# Shaping a minibinder against MshE

The starting design is a 94-residue helical minibinder set against the MSHA biogenesis protein MshE from Gammaproteobacteria, possibly a single domain of it.

Target sequence: MKASDIHIEPDDTVVRIRQRVDGVLQEHVMKEKRITSALVLRLKLMSGLDISEKRIPQDGRFSVRVANHDIDIRLSTLPTQFGESVVMRLLDQSAAAIVLTTRACLKKCLLVSAI

Starting binder: SEEEEEEEEEEEFDEELINQLKKKLPELYAELKEEGLRTILRISATAVAFMLYVASSGGGGDFDAIVEKFSPKQQKIIREHAPFFKALLEALVQ

Predicted structure:
Amino acid sequence: MKASDIHIEPDDTVVRIRQRVDGVLQEHVMKEKRITSALVLRLKLMSGLDISEKRIPQDGRFSVRVANHDIDIRLSTLPTQFGESVVMRLLDQSAAAIVLTTRACLKKCLLVSAI
Amino acid sequence: SEEEEEEEEEEEFDEELINQLKKKLPELYAELKEEGLRTILRISATAVAFMLYVASSGGGGDFDAIVEKFSPKQQKIIREHAPFFKALLEALVQ
């Protein structure tokens, strides 16, 4: 069972994105704060959260299909002095989709192998 | 398939969302106006899709190979904002 966490944390002028992979927390600074803030706004909308409420933690979830992958997301927000930080936990990724068969399944396996 | 993807992109663009943003985030509306809001809604939808695909698939392949998996409208947005999407890919692949 592999869970992947994505953290989106605003700072004064930038937004930091961090992902935990195999226990290692990786961080990247996004200088395009406007687009990154729009990303957070969209995530809150998709999760059914209150976009005008930025002062309390909120928790929601949603499911999407992206490029033939079904992804379940649990999203939590936490207010900070520079905006809301977001933690996303992705669930039932490609591994749970030992599904039947399709080109998407084969492509996922090959993708892992080819790297 | 392309018609289905275009319908879904158009469904994400919603007058109700614009009205909600005007009401709940007036400073953002004042800065961007209605056309700017429509633009960030389209970009953010593509950014979410891109981020989730990369994070769930492990990010294998180069940027161009990943972009080809998206609809033509999404590909245009990704390439128009390539520095952002490349940075997002880099943040999630390692």
């Amino acid at each position: 069972m592999k869970a992947s966490d994505i953290h989106i944390e605003p700072d004064d002028t930038v937004v930091r994105i961090r992902q935990r992979v195999d226990g290692v927390l990786q961080e990247h600074v996004m200088k395009e704060k406007r687009i990154t803030s729009a990303l957070v706004l969209r995530l809150k909308l998709m999760s059914g959260l209150d976009i005008s409420e930025k002062r309390i933690p909120q928790d929601g979830r949603f499911s999407v299909r992206v490029a033939n992958h079904d992804i379940d997301i649990r999203l939590s927000t936490l207010p900070t002095q520079f905006g809301e930080s977001v933690v996303m936990r992705l669930l039932d990724q490609s591994a749970a989709a030992i599904v039947l068969t399709t080109r998407a399944c084969l492509k996922k396996c090959l993708l892992v192998s080819a790297i | 398939s392309e018609e289905e993807e275009e319908e879904e992109e158009e469904e994400e663009f919603d007058e109700e969302l614009i009205n909600q943003l005007k009401k709940k985030l007036p400073e953002l509306y004042a800065e961007l106006k209605e056309e700017g809001l429509r633009t960030i809604l389209r970009i953010s939808a593509t950014a979410v899709a891109f981020m989730l695909y990369v994070a769930s698939s492990g990010g294998g392949g180069d940027f161009d190979a990943i972009v080809e998996k998206f609809s033509p409208k999404q590909q245009k947005i990704i390439r128009e904002h390539a520095p952002f999407f490349k940075a997002l890919l880099e943040a999630l692949v390692q």

The binder's third helix lies across the target's helical residues A38, L39, R42, L43 and M46 and reaches its strands at V66, I71 and I73. The first helix meets target L45, D50 and I51, while the sixth helix and tail rest on the strands around target I17, H28 and M30.

Every structure and binding effect described here is computed, and none is measured. Substitutions are always in the binder. Each design is compared with the parent, the best design so far, and replaces it only by improving on it.

## 1. A91L

Binder A91, in the sixth helix, sits against target I17 and H28. What does leucine do here?

Predicted affinity falls sharply, and the model cannot place the binder with confidence. There is probably too little room against the strands for leucine.

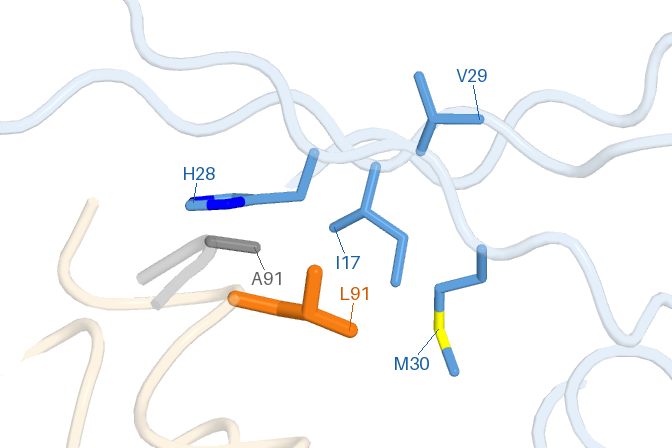
A91L beside target I17, H28 and M30, with the old side chain gray, the new one orange and target residues blue, as in all close-ups. The close-ups each come from a single predicted structure, whose polar contacts are dashed; the text goes by what most predictions agree on, which may be fewer bonds.

## 2. Y53A

Binder Y53, in the third helix, leans on target V66. How does alanine compare?

The substitution is computed to be unfavorable. Alanine only grazes V66 and the binder shifts, suggesting that the ring provides useful cover for this hydrophobic residue.

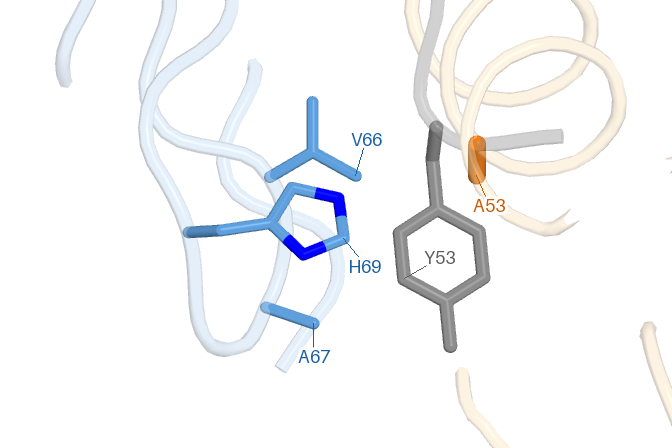
Y53A near target V66, A67 and H69.

## 3. A87S/E90K

In the sixth helix, binder A87 touches target H28 and M30, and binder E90 touches H28. What follows from serine and lysine?

Predicted affinity rises, and this design becomes the parent. S87 keeps the M30 contact, while K90 stays against H28 and adds a backbone hydrogen bond to it. The pose shifts, bringing binder F13 onto target R42, L45 and M46. That new packing may explain the gain, which cannot be assigned to either substitution alone.

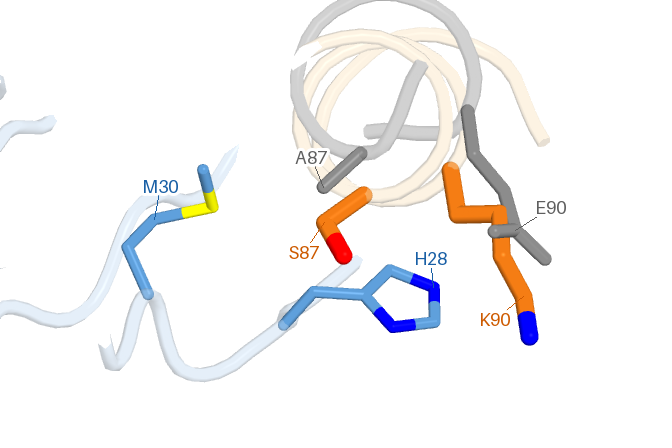
A87S/E90K with target H28 and M30.

## 4. D14G/L41I

Binder D14, in the first helix, forms a salt bridge with target R42, and binder L41 makes a backbone hydrogen bond to the same arginine. How does the design fare with glycine and isoleucine?

It is much less likely to bind, by the model. I41 retains the hydrogen bond, but G14 makes no lasting contact. The lost salt bridge and glycine's tendency to loosen helices are plausible causes, though isoleucine may contribute.

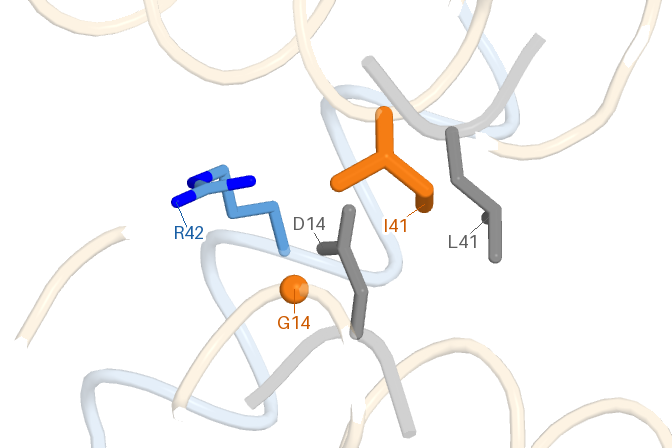
D14G/L41I around target R42.

## 5. E16I

Binder E16, in the first helix, just brushes target L45. What happens with isoleucine?

The change is computed to be strongly favorable, making this the new parent. I16 only skims target L45 and L110, while far away binder V93 settles onto target Q19, V21 and V24. Removing a charge beside leucines may help, but such light contact does not explain so large a gain.

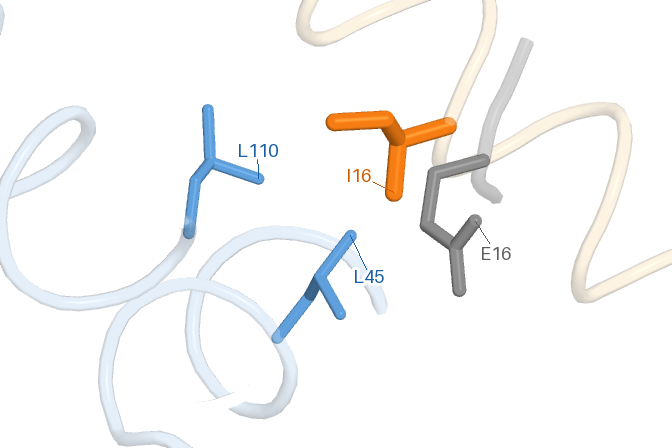
E16I near target L45 and L110.

## 6. L25H/L41D

Binder L25, in a loop, lies against target I51, S52 and K54, and binder L41 has its backbone hydrogen bond to target R42. What do histidine and aspartate bring?

Predicted affinity drops steeply. D41 adds a salt bridge to R42, but H25 loses K54, and the bridges from binder D14 to target R42 and binder K24 to target D50 disappear. The new charge may compete with D14, and replacing both leucines may weaken the binder's own packing.

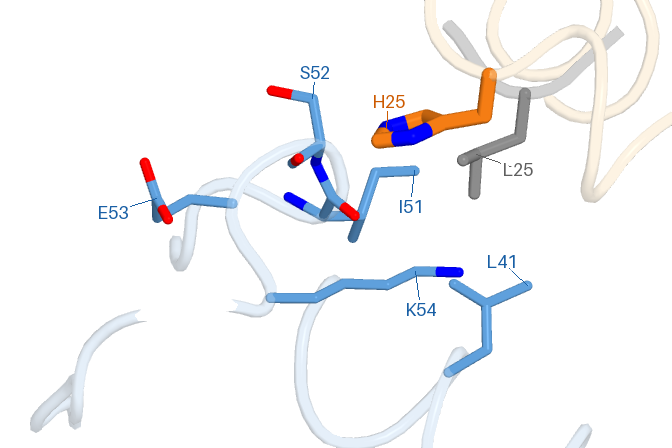
L25H beside target I51, S52 and K54.

## 7. F13L/L88F

Binder F13 nestles among target R42, L45, M46, L106 and L110, while binder L88 lightly touches target I17 and M30. What if the two exchange residue types?

The exchange is computed to be highly unfavorable. F88 presses against I17, M30 and L39, but L13 merely grazes R42 and L45, and binder V93 leaves target Q19 and V21. Leucine may underfill the first site, phenylalanine may crowd the second, or both.

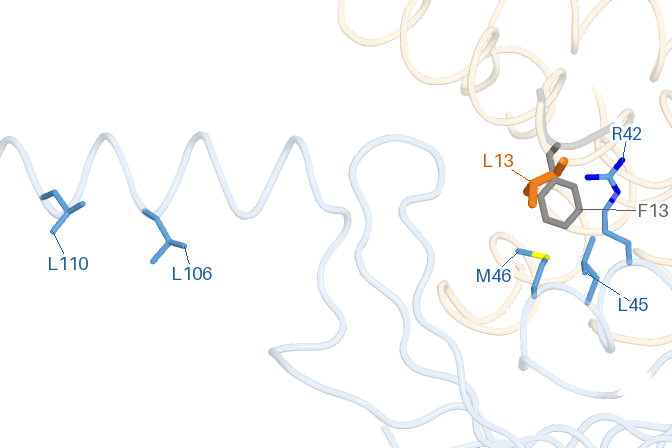
F13L among target R42, L45, M46, L106 and L110.

## 8. S56T

Binder S56, in the third helix, touches target I71. Does threonine's extra methyl group matter?

By the model, binding becomes far less likely. T56 still touches I71, but binder L52 loses target F62 and binder F13 loses target L106. The branched side chain may disturb how the helix sits, although the local contact reveals little.

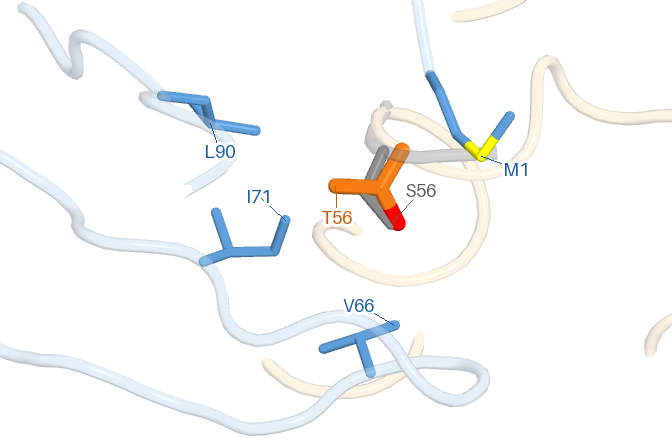
S56T near target V66, I71 and L90.

## 9. S56T/V93A

Binder S56 contacts target I71. In the tail, binder V93 rests on target Q19, V21, V24 and Q26, with a backbone hydrogen bond to Q19. What happens when threonine and alanine replace them together?

Predicted affinity falls, though less than with S56T alone. T56 keeps I71, A93 has no stable contact, and the binder adopts a shifted pose. That rearrangement may soften the loss, but the contacts do not show how.

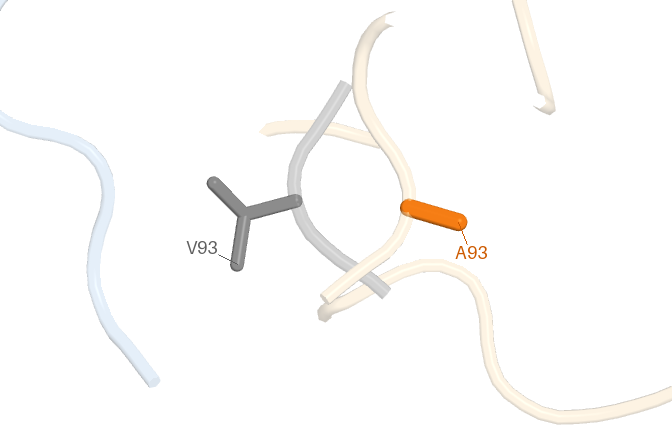
V93A with the old binder laid onto the new pose, and no target residue close enough to draw.

## 10. G59K

Binder G59 lies in a loop and has no persistent contact with the target. How is lysine received?

It is computed to be very unfavorable. K59 makes no lasting contact either, so there is no direct explanation at the interface. The loop may need a backbone shape that glycine adopts more easily.

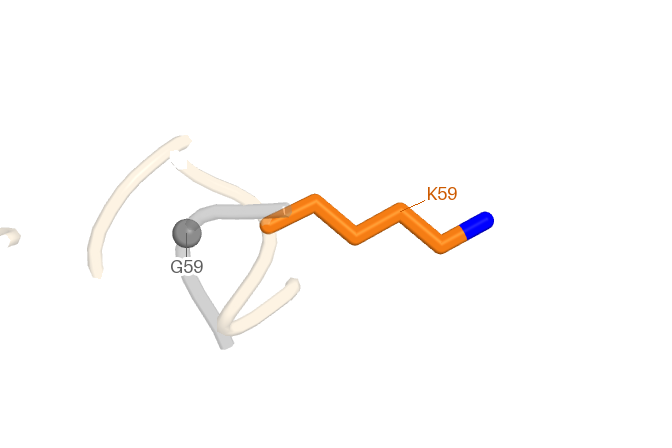
G59K, with no target residue close enough to draw.

## 11. G59K/L88F

Binder G59 stays clear of the target, and binder L88 skims target I17 and M30. What is the effect of pairing lysine with phenylalanine?

The pair lowers predicted affinity greatly. K59 remains unengaged, and F88 again meets I17, M30 and L39. Binder V93 loses target Q19 and V21, as in design 7, hinting that the ring displaces the tail. Since G59K alone is costly, the share due to L88F is unknown.

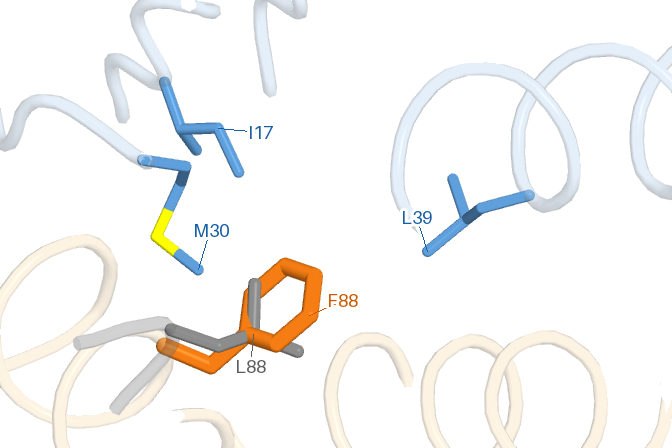
L88F beside target I17, M30 and L39.

## 12. F13L/S44T

Binder F13 spans target R42, L45, M46, L106 and L110, and binder S44, in the third helix, sits against target A38 and L39. Where do leucine and threonine leave the design?

The model rates it far less likely to bind. L13 holds only L45, while T44 keeps its neighbors and adds a hydrogen bond to R42. The shrunken contact at position 13 is a plausible cost, but the two effects are not separated here.

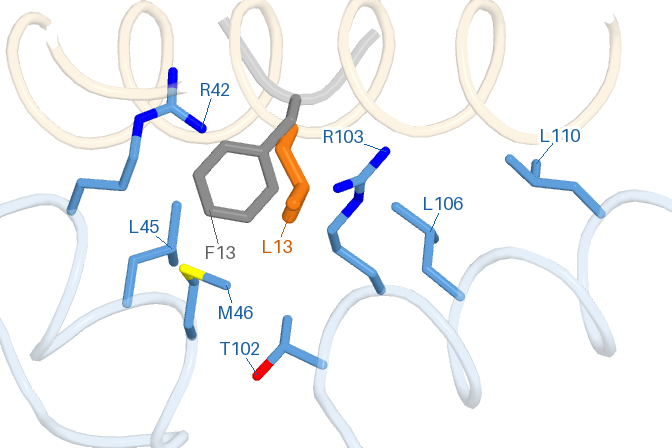
F13L with target R42, L45, M46, L106 and L110.

## 13. S44W/V93L

Binder S44 faces target A38 and L39, and binder V93 contacts target Q19, V21, V24 and Q26. What comes of enlarging both?

Predicted affinity plunges, and no reliable pose emerges. Tryptophan probably cannot fit where serine meets the target helix, though V93L cannot be judged separately.

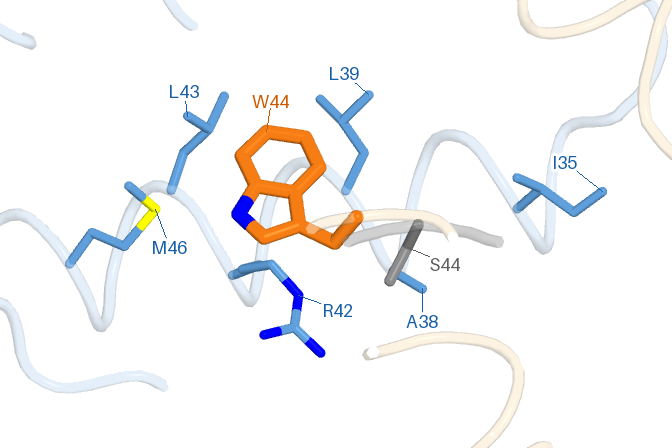
S44W laid onto the parent's pose, among target I35, A38, L39 and R42.

## 14. S44T

Binder S44 lies against target A38 and L39. What does threonine do on its own?

It is computed to be strongly unfavorable. Despite a new hydrogen bond from T44 to target R42, binder V48 loses target L39 and binder V93 loses target V24, just as in design 12. Even one added methyl seems to wedge the helices apart, so that earlier loss need not come from F13L.

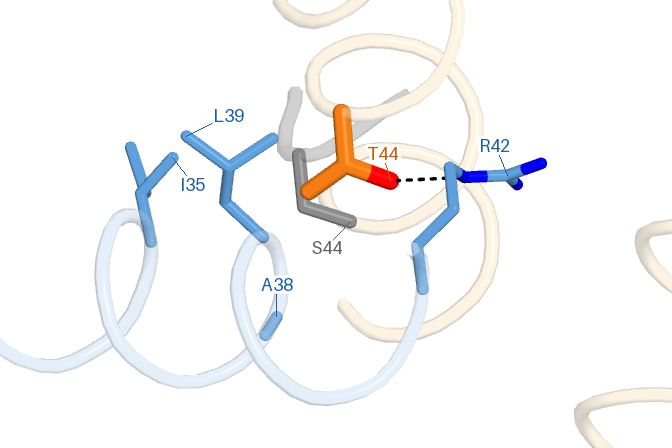
S44T among target I35, A38, L39 and R42.

## 15. A91V

Binder A91 rests on target I17 and H28. How does valine, smaller than the leucine of design 1, perform?

Predicted affinity falls a long way. V91 keeps both contacts and adds target R18, but binder K90 comes away from H28. Together with A91L, this suggests a space that suits alanine and little more.

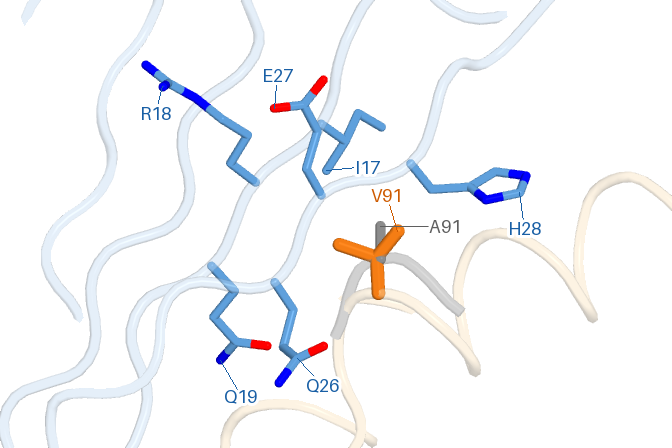
A91V beside target I17, R18 and H28.

## 16. L52A

From the third helix, binder L52 reaches target F62 and I73. What does shortening it to alanine do?

Binding is much less likely, by the model. A52 touches only target I71, and binder M51 loses target M88. The short side chain probably leaves a hydrophobic hollow unfilled.

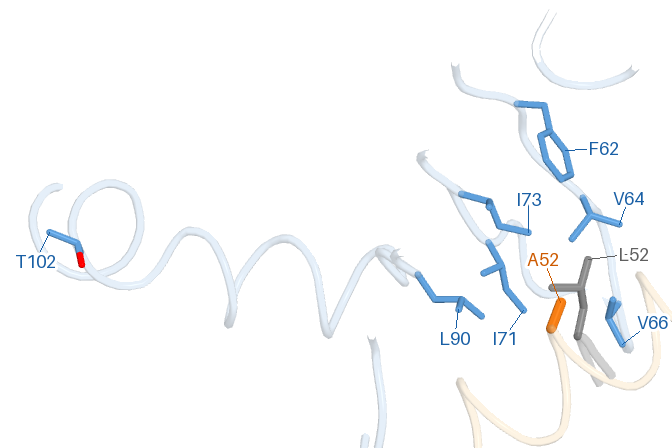
L52A near target F62, I71 and I73.

## 17. L52V

Binder L52 contacts target F62 and I73. How does valine, intermediate in size, compare?

This too is computed to be highly unfavorable. V52 touches target V64, V66, I71 and I73 but, like alanine, misses F62. Leucine's reach appears to matter more than a wider spread of contacts.

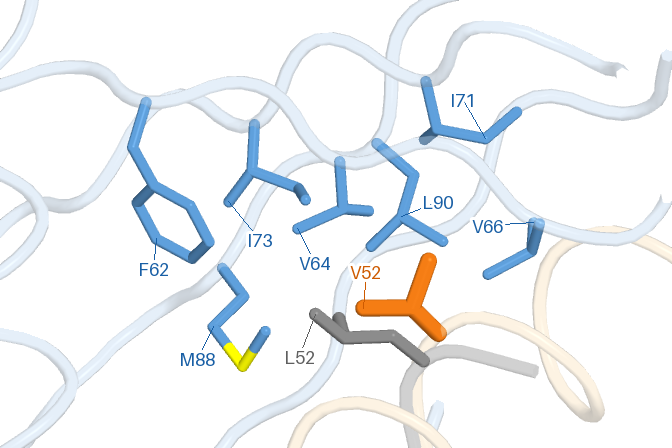
L52V among target F62, V64, V66, I71 and I73.

## 18. L32A/A45L

Binder L32, in the second helix, touches target R34, and binder A45, in the third, touches target R42. What results from shrinking one and enlarging the other?

Predicted affinity declines sharply. A32 disengages, L45 of the binder only brushes R42, and the pose shifts, pulling binder L25 off target S52 and K54. Lost packing at position 32 or crowding at 45 could be responsible.

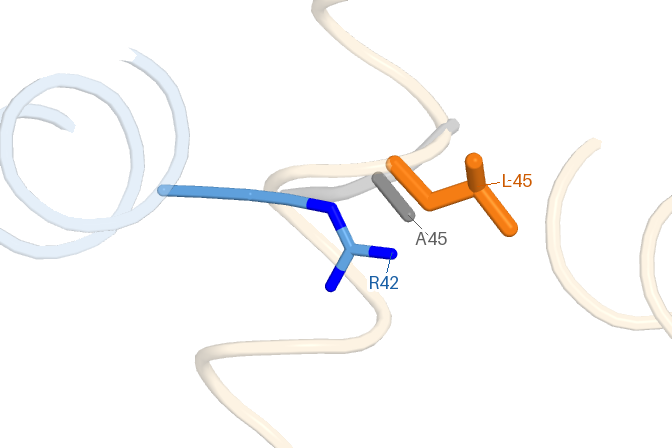
A45L next to target R42.

## 19. V93A

Binder V93 lies on target Q19, V21, V24 and Q26 and makes a backbone hydrogen bond to Q19. What does alanine do by itself?

The design is far less likely to bind, by the model. A93 just skims Q19 and Q26, and the hydrogen bond is gone. Valine probably pins the tail to the strands. S56T and V93A each cost more alone than together, so their computed effects do not simply add.

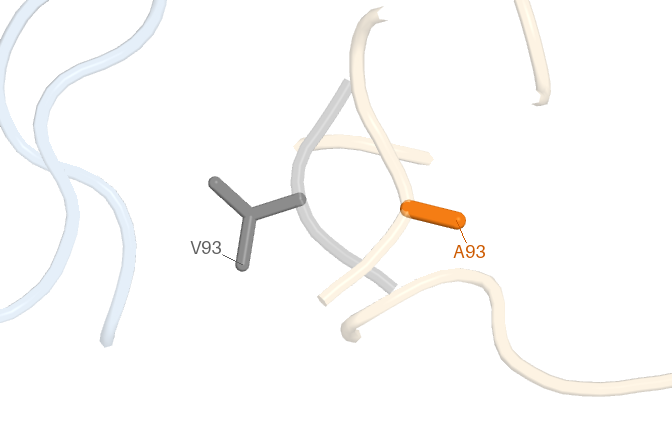
V93A with the old binder laid onto the new pose, and no target residue near enough to show.

## What the predictions favor for MshE

The best design is design 5, which carries E16I/A87S/E90K. It has a confidently modelled interface and far higher predicted affinity than the start.

Final binder: SEEEEEEEEEEEFDEILINQLKKKLPELYAELKEEGLRTILRISATAVAFMLYVASSGGGGDFDAIVEKFSPKQQKIIREHAPFFKSLLKALVQ

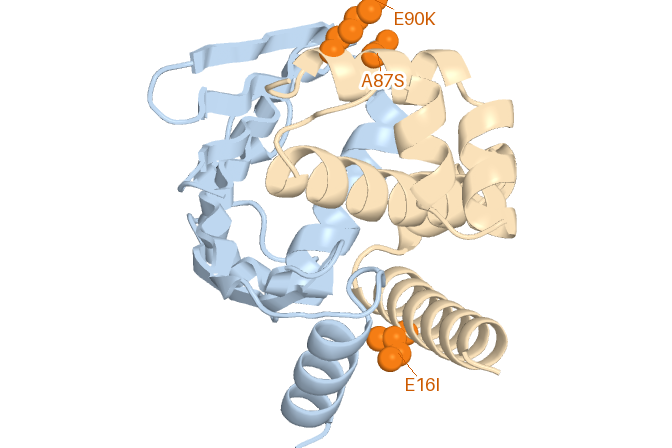
The final complex, with the target pale blue, the binder pale orange and side chains that differ from the start as orange spheres.

The predictions favor hydrophobic side chains sized to their sites: leucine at binder position 52 for target F62 and I73, tyrosine at 53 over target V66, and valine at 93 against target Q19, V21 and V24. Binder V48 sits centrally on the target helix, and binder F13 covers the patch around target L45, M46 and L110, though neither is tested alone. Nearby, isoleucine is preferred to glutamate at binder position 16, and S87 with K90 is favored as a pair beside target H28 and M30.

Salt bridges surround this packing in the model, joining binder E10 to target R103, D14 to target R42, K24 to target D50, and E31 and E35 to target R34. Their individual worth is not established.

The predictions argue against added bulk at binder S44, S56 and A91, against shortening L52, Y53 or V93, and against lysine in place of the loop's G59. A new hydrogen bond or salt bridge is no assurance of a predicted gain when the surrounding fit is disturbed.